# Reading a minibinder interface on phosphopantetheine adenylyltransferase

## The two chains

The target is phosphopantetheine adenylyltransferase from the Bacteroidota/Chlorobiota group, possibly one domain of it, an enzyme of coenzyme A biosynthesis. The binder is a 92-residue minibinder.

Target sequence: MLTFDPFTYGHRDVLERALRVFDRVEVTVGVNIEKDTLFSTEERTDLIQRCTEDLDGVRVVAHEGLIVDRARDTGAAALVRGLRQVSDFDAEFRMAFANRKLAPELETVFFMTSEEYALISSSMVRDAHRWEGDVSKFVPPPVVEALKQKKSHRA

Starting binder sequence: SPLDPVLLVFLPGRDPNDPEGNHRLSDDRVRRRVGDDPIIVARVVPAEDDPGELVVKVPIFPRPAARAEAERIAREIRAIARRKGIRSEVTV

The two are predicted to dock like this:
């Protein structure tokens, strides 16, 4: 599943594809009470905003609680999930069902990433960073800079 | 994390080419916006004949250059839906 920890060119691809279909897109960043992410909610929100400031129609919002409540409060037409490969649909399906039980009118739409970005994941970026690899081909420049600021003693 | 970031998407106001106008995605709006790329590969929506039941709609509307890929993706998604006991239908 996509966590935006960190935001990658794969995530940007899905966002750009969503903007081809929809005029406005909100990237909703969940407030994570678990403390094992590389970037905090505030850091992830700031990075996504920096990485998308060149795109019209995008807003980035931190939200505490259920995404279906946010969708209802904002009048969202749908919830969008990106797939890197078709097998991802199997796992994503459970969340769509759970959200349906909570918000019967909420539609879930699945977008496929382009082949160019299908192998990029946040976990791959985190692993490359852990071994001091160059990630500039996988994440936008604000994320590259933010990763440089993360040191081993934080872990 | 169960609260990982997701995209919420919004439709514009009334569309001149959709005079009934709604704030929901429709098959016609998808076709007009997507073109030849199988961007949207599945939609999970309430069934029209039983709103308590879900249907997986699988769009196949690309031009010939991308049709084989769209059909392959559709077959795989429909196989997953079938294993889970969920209705699916192809849309054009």
């Amino acid at each position: 599943m996509l966590t935006f920890d960190p935001f990658t060119y794969g995530h940007r691809d899905v966002l750009e594809r969503a903007l081809r279909v929809f005029d406005r897109v909100e990237v909703t960043v969940g407030v994570n009470i678990e403390k094992d992410t590389l970037f905090s909610t505030e850091e992830r929100t700031d990075l996504i905003q920096r990485c998308t400031e060149d795109l019209d129609g995008v807003r980035v919002v931190a939200h505490e609680g259920l995404i279906v409540d946010r969708a209802r409060d904002t009048g969202a037409a749908a919830l969008v999930r990106g797939l890197r490969q078709v097998s991802d649909f199997d796992a994503e399906f459970r969340m769509a069902f759970a959200n349906r039980k909570l918000a019967p009118e909420l539609e879930t739409v699945f977008f496929m990433t382009s082949e160019e970005y299908a192998l990029i994941s946040s976990s791959m970026v985190r692993d490359a960073h852990r071994w001091e690899g160059d990630v500039s081909k996988f994440v936008p420049p604000p994320v590259v800079e933010a990763l440089k600021q993360k040191k081993s003693h934080r872990a | 994390s169960p609260l990982d970031p997701v995209l919420l998407v919004f439709l514009p106001g009334r569309d001149p080419n959709d005079p009934e106008g709604n704030h929901r995605l429709s098959d016609d709006r998808v076709r007009r916006r997507v073109g030849d790329d199988p961007i949207i590969v599945a939609r999970v929506v309430p069934a029209e004949d039983d709103p308590g039941e879900l249907v997986v709609k699988v769009p196949i509307f690309p031009r010939p250059a991308a049709r084989a890929e769209a059909e392959r993706i559709a077959r795989e998604i429909r196989a997953i839906a079938r294993r889970k006991g969920i209705r699916s239908e192809v849309t054009v």

The structures and binding effects described here are all inferred by computation; none has been observed in an experiment.

## The site

The target offers a mixed surface. Greasy side chains dominate it: Phe22, Val25 and Val80 in one area, Val86, Phe89, Phe93, Phe97 and Phe110 in another. Charged residues sit among them, notably Arg20, Asp23, Asp90, Arg94 and Glu107.

The starting binder meets this surface with three elements. Its first strand, residues 7 to 10, pairs backbone to backbone with the target near Asp23 to Glu26 and Ala77 to Val80. Its second strand pairs near Thr108 and Phe110. Its second helix lies over Val86, Phe89, Asp90 and Phe93, while the first helix reaches Phe22 and the Arg20 to Asp23 stretch. This design is the first current lead.

## First strand, first helix and second helix

The first mutant combines L7M and I73W. Binder Leu7, in the first strand, packs against target Leu15, Val25, Val27 and Val80 and pairs with the Val80 backbone. Binder Ile73, on the second helix, rests on Val86.

The pair is predicted to be harmless, with binding practically level, so the current lead stays. Met7 keeps the backbone pairing and gains Val14 but gives up packing on Val80; Trp73 keeps Val86 and adds Met112. Both substitutions swap one hydrophobic side chain for another, which probably explains the small effect.

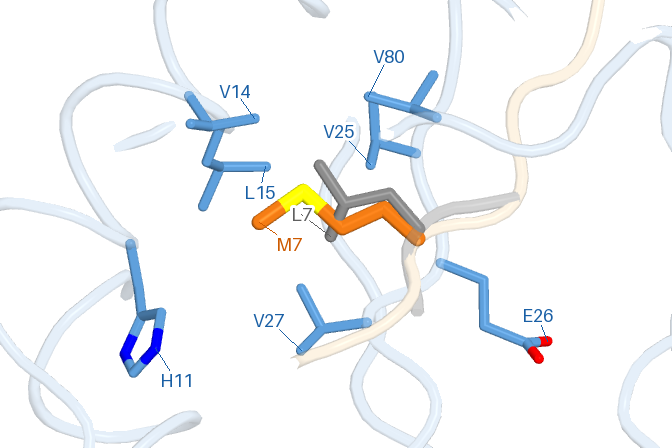
Close-up of L7M, with the old side chain in gray, the new one in orange and target residues His11, Leu14's neighbor Leu15, Val14, Val25, Glu26, Val27 and Val80 in blue. Throughout, dashed lines are the polar contacts of just the one model drawn; the text goes by what most predictions agree on, which may be fewer bonds.

The next mutant carries D4K and R33Q. Asp4, in the N-terminal loop, packs on target Thr3. Arg33, on the first helix, packs on Arg20 and Val21 and forms a salt bridge with Asp23.

This mutant is predicted to bind more weakly, and neither substitution is kept. Lys4 makes only slight contact with Met1 and Arg81. Gln33 still packs on Arg20 and Val21, but the salt bridge is gone, since glutamine has no charge to offer Asp23. That loss is a plausible cause, though the two substitutions are not separated.

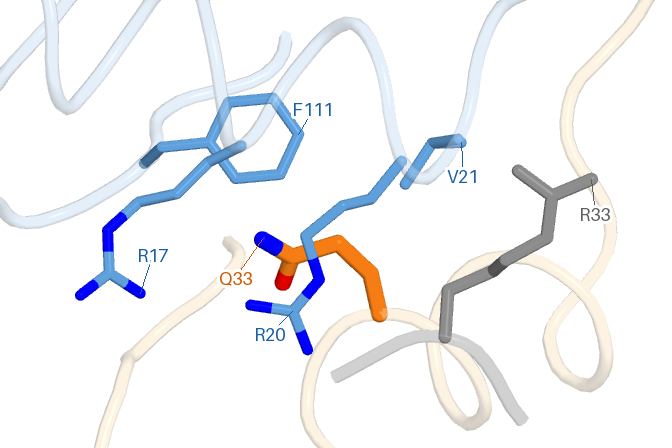
Close-up of R33Q, the old binder laid onto the new pose, with target residues Arg17, Arg20, Val21 and Phe111.

K84R stands alone in the following mutant. Lys84, near the end of the second helix, packs on Asp90 and Phe93 and forms a salt bridge with Asp90, but it also lies close to Arg94, which carries the same charge.

The modelled interface neither improves nor deteriorates appreciably, and Lys84 remains. Arg84 keeps both the attraction to Asp90 and the unfavorable proximity to Arg94, while its packing contacts drop out. With the charge unchanged, a near-neutral result is unsurprising.

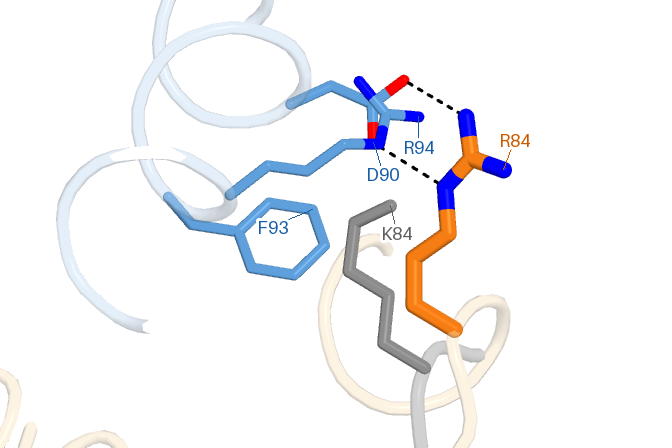
Close-up of K84R, with target residues Asp90, Phe93 and Arg94.

## The end of the first strand and the start of the second helix

F10Y changes the last residue of the first strand. Phe10 pairs through its backbone with target Asp23 and Arg24, and its ring packs over Arg24, Glu26, Thr74, Gly75 and Ala76.

The substitution is predicted to leave binding about where it was, so the current lead is unchanged. Tyr10 holds the same backbone pairing and most of the packing, losing Glu26 but gaining a hydrogen bond to Thr74. Keeping the aromatic ring probably preserves most of what Phe10 does.

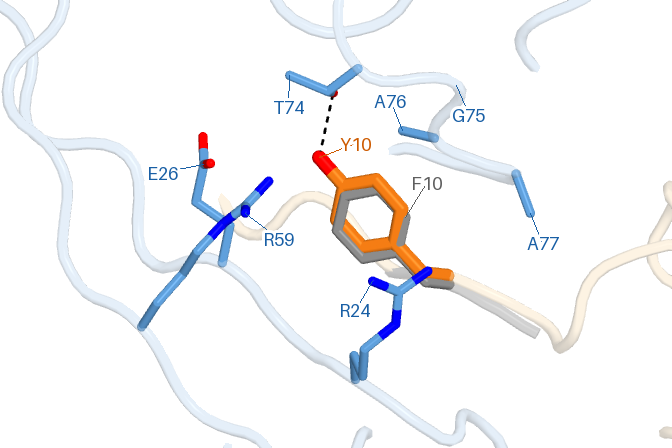
Close-up of F10Y, with target residues Arg24, Glu26, Arg59, Thr74, Gly75, Ala76 and Ala77.

F10V puts a smaller, non-aromatic side chain at the same place, again starting from Phe10 and its contacts with the Arg24 and Thr74 to Ala76 surface.

Here too the predicted change is negligible, and Phe10 stays. The contacts, however, rearrange: Val10 packs on Phe22 and Ala78 and pairs with the backbone of Ala77 and Ala78. Val6 gains His11, Val14 and pairing with Gly82, while Leu7 loses Val25 and Val27. These gains and losses may offset one another.

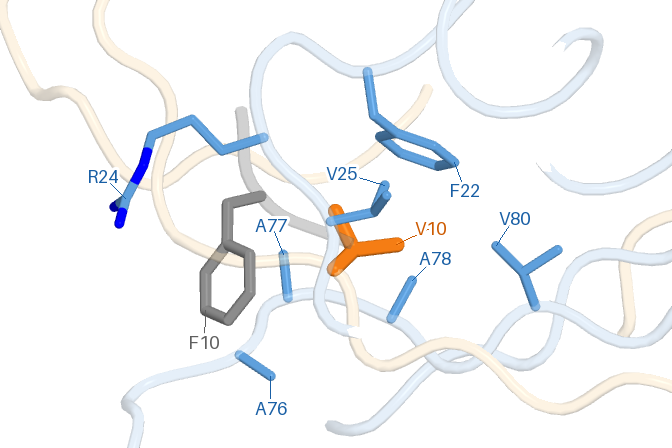
Close-up of F10V, with target residues Phe22, Arg24, Val25, Ala76, Ala77, Ala78 and Val80.

E69D shortens an acidic side chain at the start of the second helix. Glu69 makes no favorable contact; it merely lies near target Glu115, a residue of like charge.

The mutant is predicted to bind about as tightly as the current lead, which is retained. Asp69 has no steady contact with the target. Elsewhere, Val44 gains Phe110 and Ile86 loses Phe97. The shorter acid may ease a mild repulsion, but any benefit is too small to register.

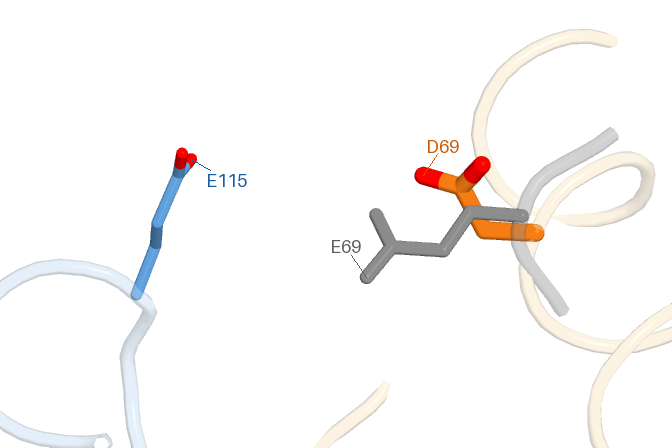
Close-up of E69D, with target residue Glu115.

## Helix faces and connecting loops

R33F and I80F come together in the next mutant. Arg33 is the first-helix residue that packs on Arg20 and Val21 and bridges to Asp23. Ile80, on the second helix, packs on Val86, Phe89 and Asp90.

The pair is predicted to be severely harmful, and both substitutions are dropped. Phe33 still covers Arg20 and Val21 but cannot form the salt bridge; Phe80 keeps Phe89 and Asp90 but loses Val86. Ile73 also lets go of Val86, and Val34 loses its backbone hydrogen bond to Arg20. Loss of charge at position 33 again accompanies weaker predicted binding, but the share due to each substitution is unknown.

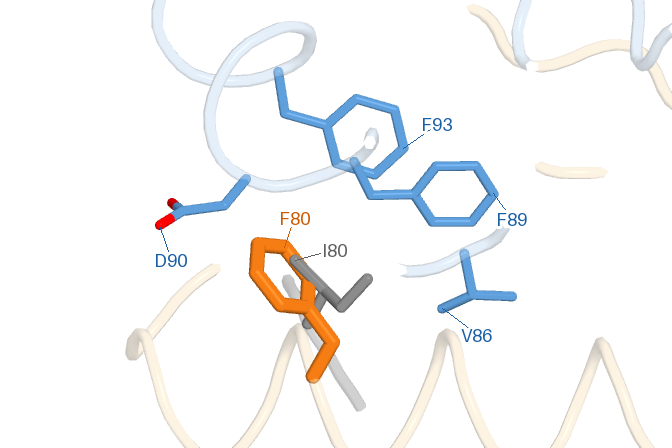
Close-up of I80F, with target residues Val86, Phe89, Asp90 and Phe93.

S1D and P12K affect the binder's first residue and the loop after its first strand. Ser1 has no steady contact with the target, and Pro12 packs on Asp23.

Predicted binding barely moves, and the current lead stands. Asp1 remains without contact. Lys12 still packs on Asp23 and adds a hydrogen bond from its own backbone, whereas Val34 loses its backbone hydrogen bond to Arg20. No salt bridge appears between Lys12 and Asp23, so the new charge seems to bring little.

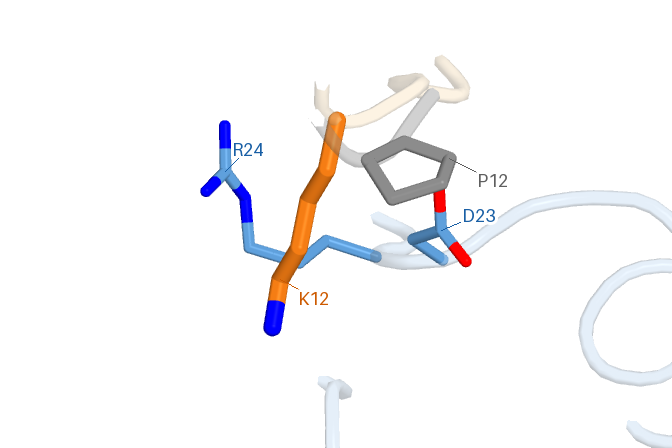
Close-up of P12K, with target residues Asp23 and Arg24.

I86Q lies in the loop after the second helix, where Ile86 packs on target Phe93 and Phe97.

This substitution is predicted to be harmless but no gain, so Ile86 is kept. Gln86 touches the same two phenylalanines, and small new contacts appear far away, from Pro5 to His11 and from Val6 to Leu2. The hydrocarbon part of glutamine can probably still cover the rings.

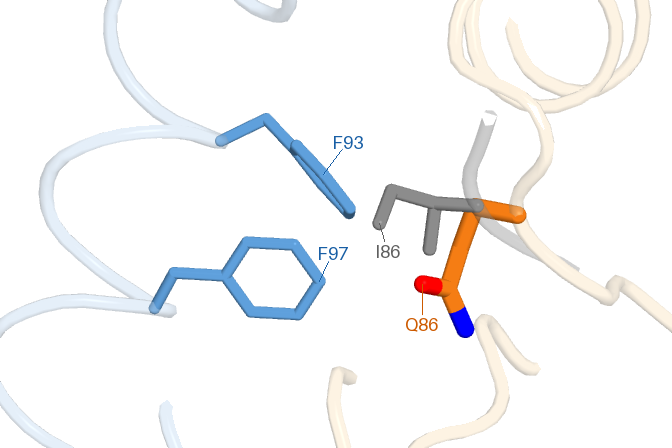
Close-up of I86Q, with target residues Phe93 and Phe97.

L25Q replaces a hydrophobic residue on the first helix. Leu25 packs on target Phe22.

The modelled interface deteriorates, and Leu25 stays. Gln25 has no steady contact with the target. Phe10 loses its backbone bond with Asp23 and Arg33 loses its salt bridge to the same residue; a new salt bridge between Asp15 and Arg24 does not make up the difference. A polar side chain is probably a poor substitute for leucine beside Phe22.

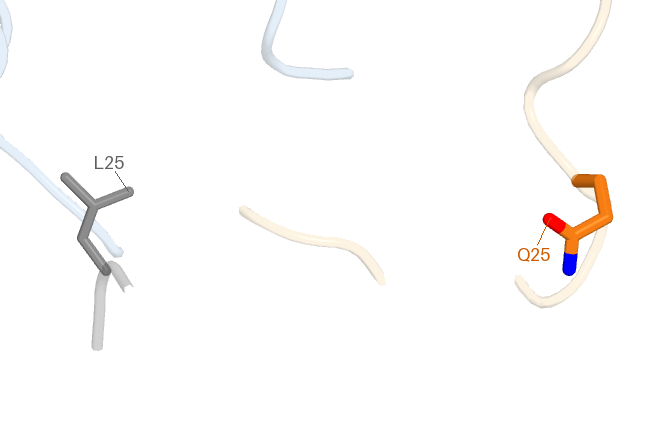
Close-up of L25Q, the old binder laid onto the new pose, with no target residue near enough to be drawn.

## The N-terminal loop and the strand that follows

V6P and K84Q are made together. Val6, in the N-terminal loop, packs on target Ile67, Leu79 and Arg81 and pairs with the Thr28 backbone. Lys84 is the second-helix residue held by Asp90 yet close to Arg94.

The double mutant is predicted to bind more tightly, and both substitutions pass into the current lead. Pro6 loses the Thr28 hydrogen bond but keeps all its packing. Gln84 exchanges the salt bridge for hydrogen bonds to Asp90, including its backbone. Because glutamine is neutral, it also ends the repulsion from Arg94, which may help; K84R, which retains the charge, brings no gain. The effect of Pro6 alone remains unknown.

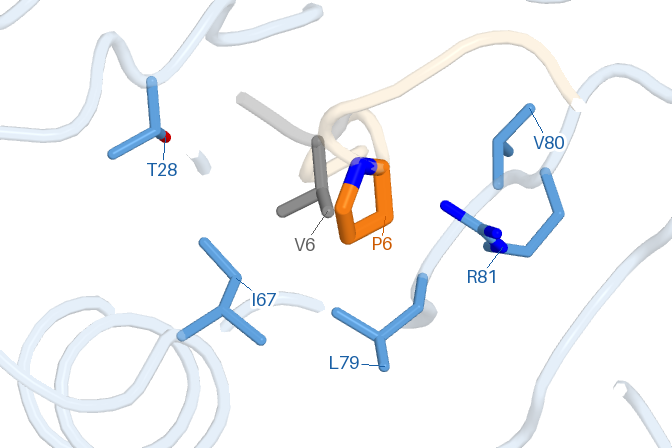
Close-up of V6P, with target residues Thr28, Ile67, Leu79, Val80 and Arg81.

L8N and D15S follow on this new lead. Leu8, in the first strand, pairs with the Glu26 backbone and packs on a broad patch that includes Ile67, Arg70, Ala71, Ala76 and Leu79. Asp15, in the next loop, has no steady contact.

The mutant is predicted to weaken binding, and neither substitution is retained. Asn8 keeps only Ile67 and loses the strand pairing, while Ser15 is as detached as Asp15. The visible damage is thus at position 8, where a polar side chain suits the greasy patch poorly, although the pair is not split.

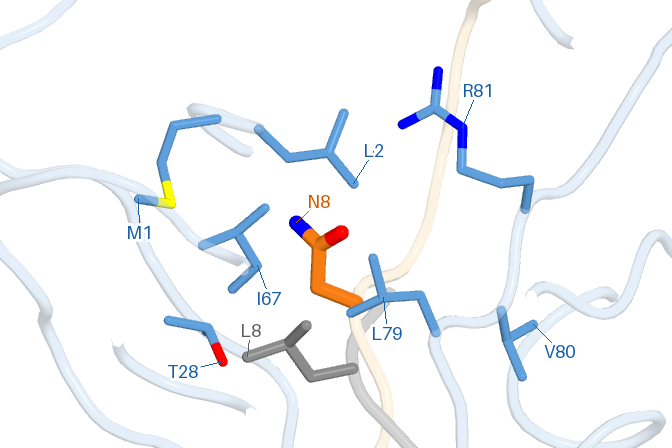
Close-up of L8N, the old binder laid onto the new pose, with target residues Met1, Leu2, Thr28, Ile67, Leu79, Val80 and Arg81.

V9Y alters the neighboring strand residue. Val9 packs on Phe22, Val25, Ala78 and Val80 and pairs with the backbone of Ala77 and Ala78.

The substitution is predicted to destabilize the complex, so Val9 remains. The binder shifts on the target: Tyr9 now pairs with Glu26 and packs on Ile67 and Leu79, having left its former neighbors, and Pro5 and Pro6 lose contacts as well. Tyrosine is probably too bulky for the space valine fills.

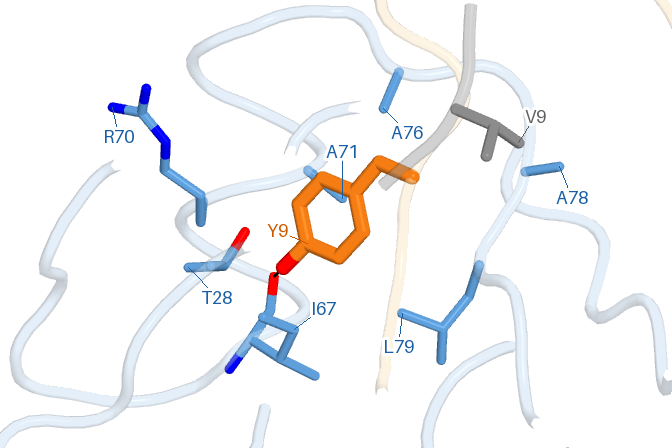
Close-up of V9Y, with target residues Thr28, Ile67, Arg70, Ala71, Ala76, Ala78 and Leu79.

## The first helix and the second strand

R29N removes a charge from the first helix. In the current lead, Arg29 forms a hydrogen bond to the backbone of target Val21 and a salt bridge with Asp23.

Surprisingly, predicted binding hardly changes, and the lead keeps Arg29. Asn29 makes no steady contact, but Arg33 gains a hydrogen bond to the Val21 backbone, and Val34 and Ile39 also move onto Val21. These new contacts may compensate for the lost ones.

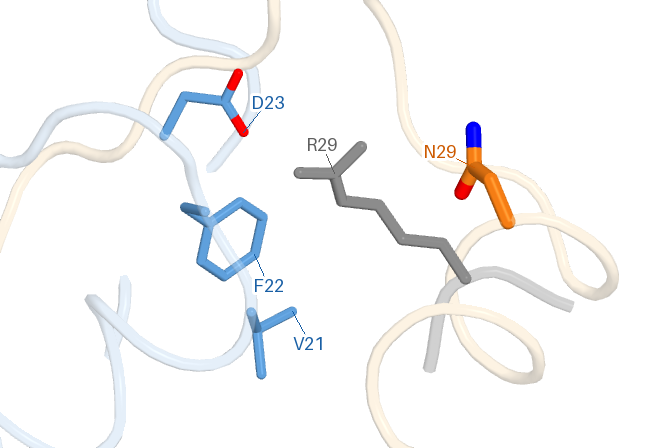
Close-up of R29N, with target residues Val21, Phe22 and Asp23.

A42L enlarges a side chain in the second strand. Ala42 packs on target Phe89 and Phe110 and pairs with the backbone of Phe110.

The substitution is predicted to strengthen binding, and Leu42 joins the current lead. It keeps the pairing and both phenylalanines and adds Met112. Nearby, Ile40 pairs with Met112 instead of packing on Val109 and Phe111, and Leu54 gains Phe93. The larger hydrophobic side chain probably covers more of this greasy surface than alanine can.

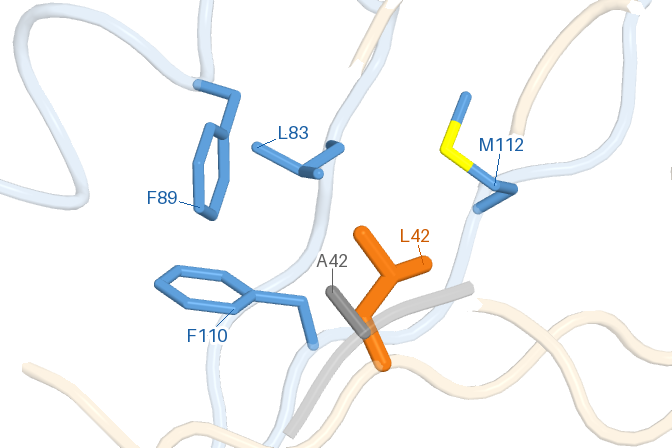
Close-up of A42L, with target residues Leu83, Phe89, Phe110 and Met112.

## The loop before the first helix, and the helix itself

R14Y sits in the loop between the first strand and the first helix. Arg14 has no steady contact with the target in the current lead.

The exchange is predicted to be neutral, and Arg14 stays. Tyr14 makes no steady contact either, which fits the lack of effect.

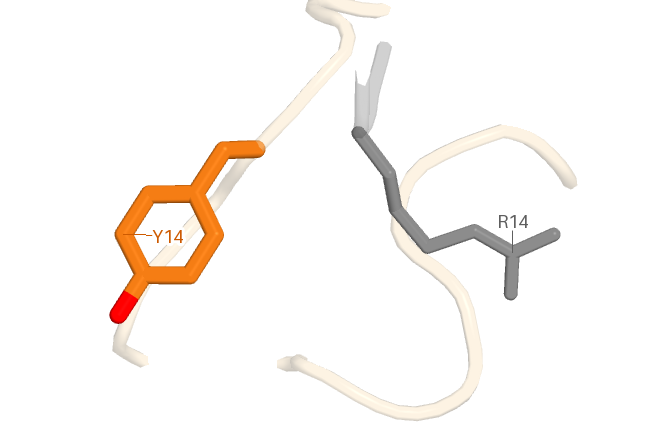
Close-up of R14Y, the old binder laid onto the new pose, with no target residue near enough to be drawn.

S26L is on the first helix, next to Leu25. Ser26 has no steady contact with the target.

This substitution is predicted to stabilize the complex by a large margin, and it is carried forward. Leu26 packs on Phe22, Val109 and Glu107, and the binder shifts. Pro6 gains Leu2 and Arg14 gains Ala77, although Asp4 and Pro5 lose contacts and Asp27 comes near the like-charged Glu107. New hydrophobic contact with Phe22 and Val109 is the likeliest benefit, though the shift may contribute.

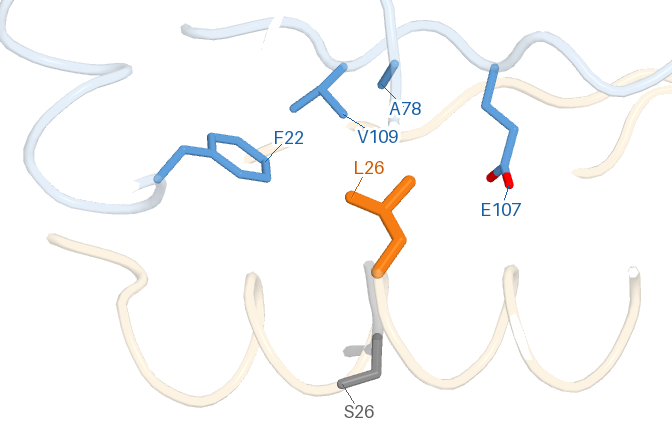
Close-up of S26L, with target residues Phe22, Ala78, Glu107 and Val109.

R14L returns to the loop position, where Arg14 now packs on target Ala77.

Predicted binding stays essentially flat, and Arg14 is kept. Leu14 packs on Ala77 just as arginine does. Asp27 moves away from Glu107, while Arg29 loses its packing on Phe22. Small, opposing changes of this kind are consistent with a neutral result.

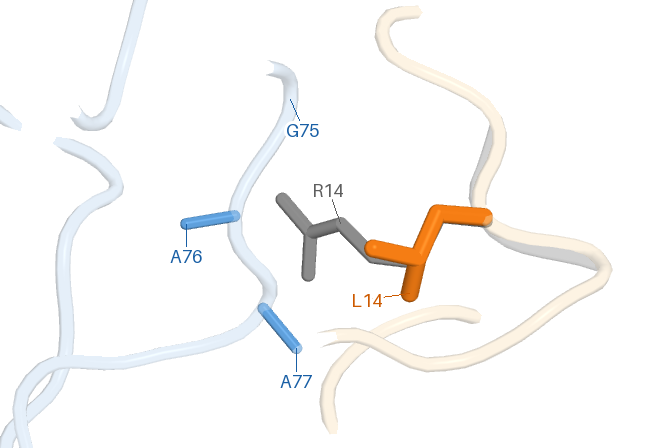
Close-up of R14L, with target residues Gly75, Ala76 and Ala77.

## The assembled interface

The best design overall is therefore the lead carrying V6P, S26L, A42L and K84Q. It is predicted to bind far more tightly than the starting design, and its modelled pose is a confident one.

Final binder sequence: SPLDPPLLVFLPGRDPNDPEGNHRLLDDRVRRRVGDDPIIVLRVVPAEDDPGELVVKVPIFPRPAARAEAERIAREIRAIARRQGIRSEVTV

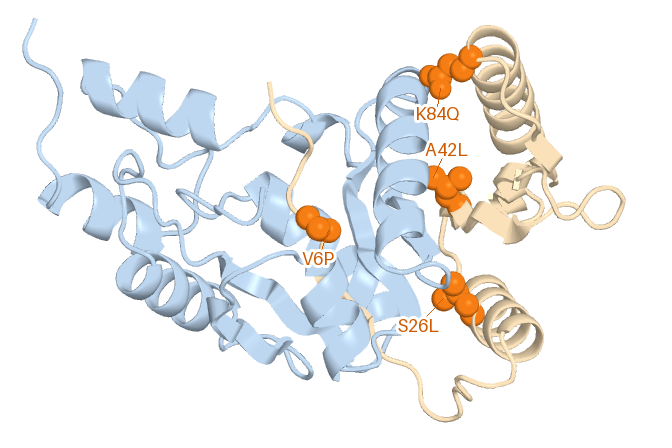
The whole final complex, with the target in pale blue, the binder in pale orange and the side chains that differ from the start as orange spheres.

## What this target wants from a binder

The predictions favor a hydrophobic first strand. Leu8 and Val9 carry much of it: a polar residue at position 8, in a paired mutant, and a bulky tyrosine at position 9 both accompany weaker predicted binding. Position 7 appears to accept methionine, and position 10 tolerates phenylalanine, tyrosine or valine.

On the first helix, they favor leucine at positions 25 and 26, around target Phe22. An arginine at position 33, facing Asp23, also looks worth keeping, since both mutants that lose it fare worse, though each carries a second substitution. Arg29 seems more dispensable.

Over the phenylalanine-rich surface, position 42 favors leucine over alanine. Ile80 is best left alone until I80F is tested by itself. At position 84, a neutral side chain that hydrogen-bonds to Asp90 without crowding Arg94 looks promising, but its benefit is not separated from that of Pro6.

Positions 14, 69 and 86 tolerate the changes tried, so they offer room for other needs. What the predictions warn against is polarity in the greasy contacts of the first strand and first helix, excess bulk at position 9, and loss of the positive charge opposite Asp23.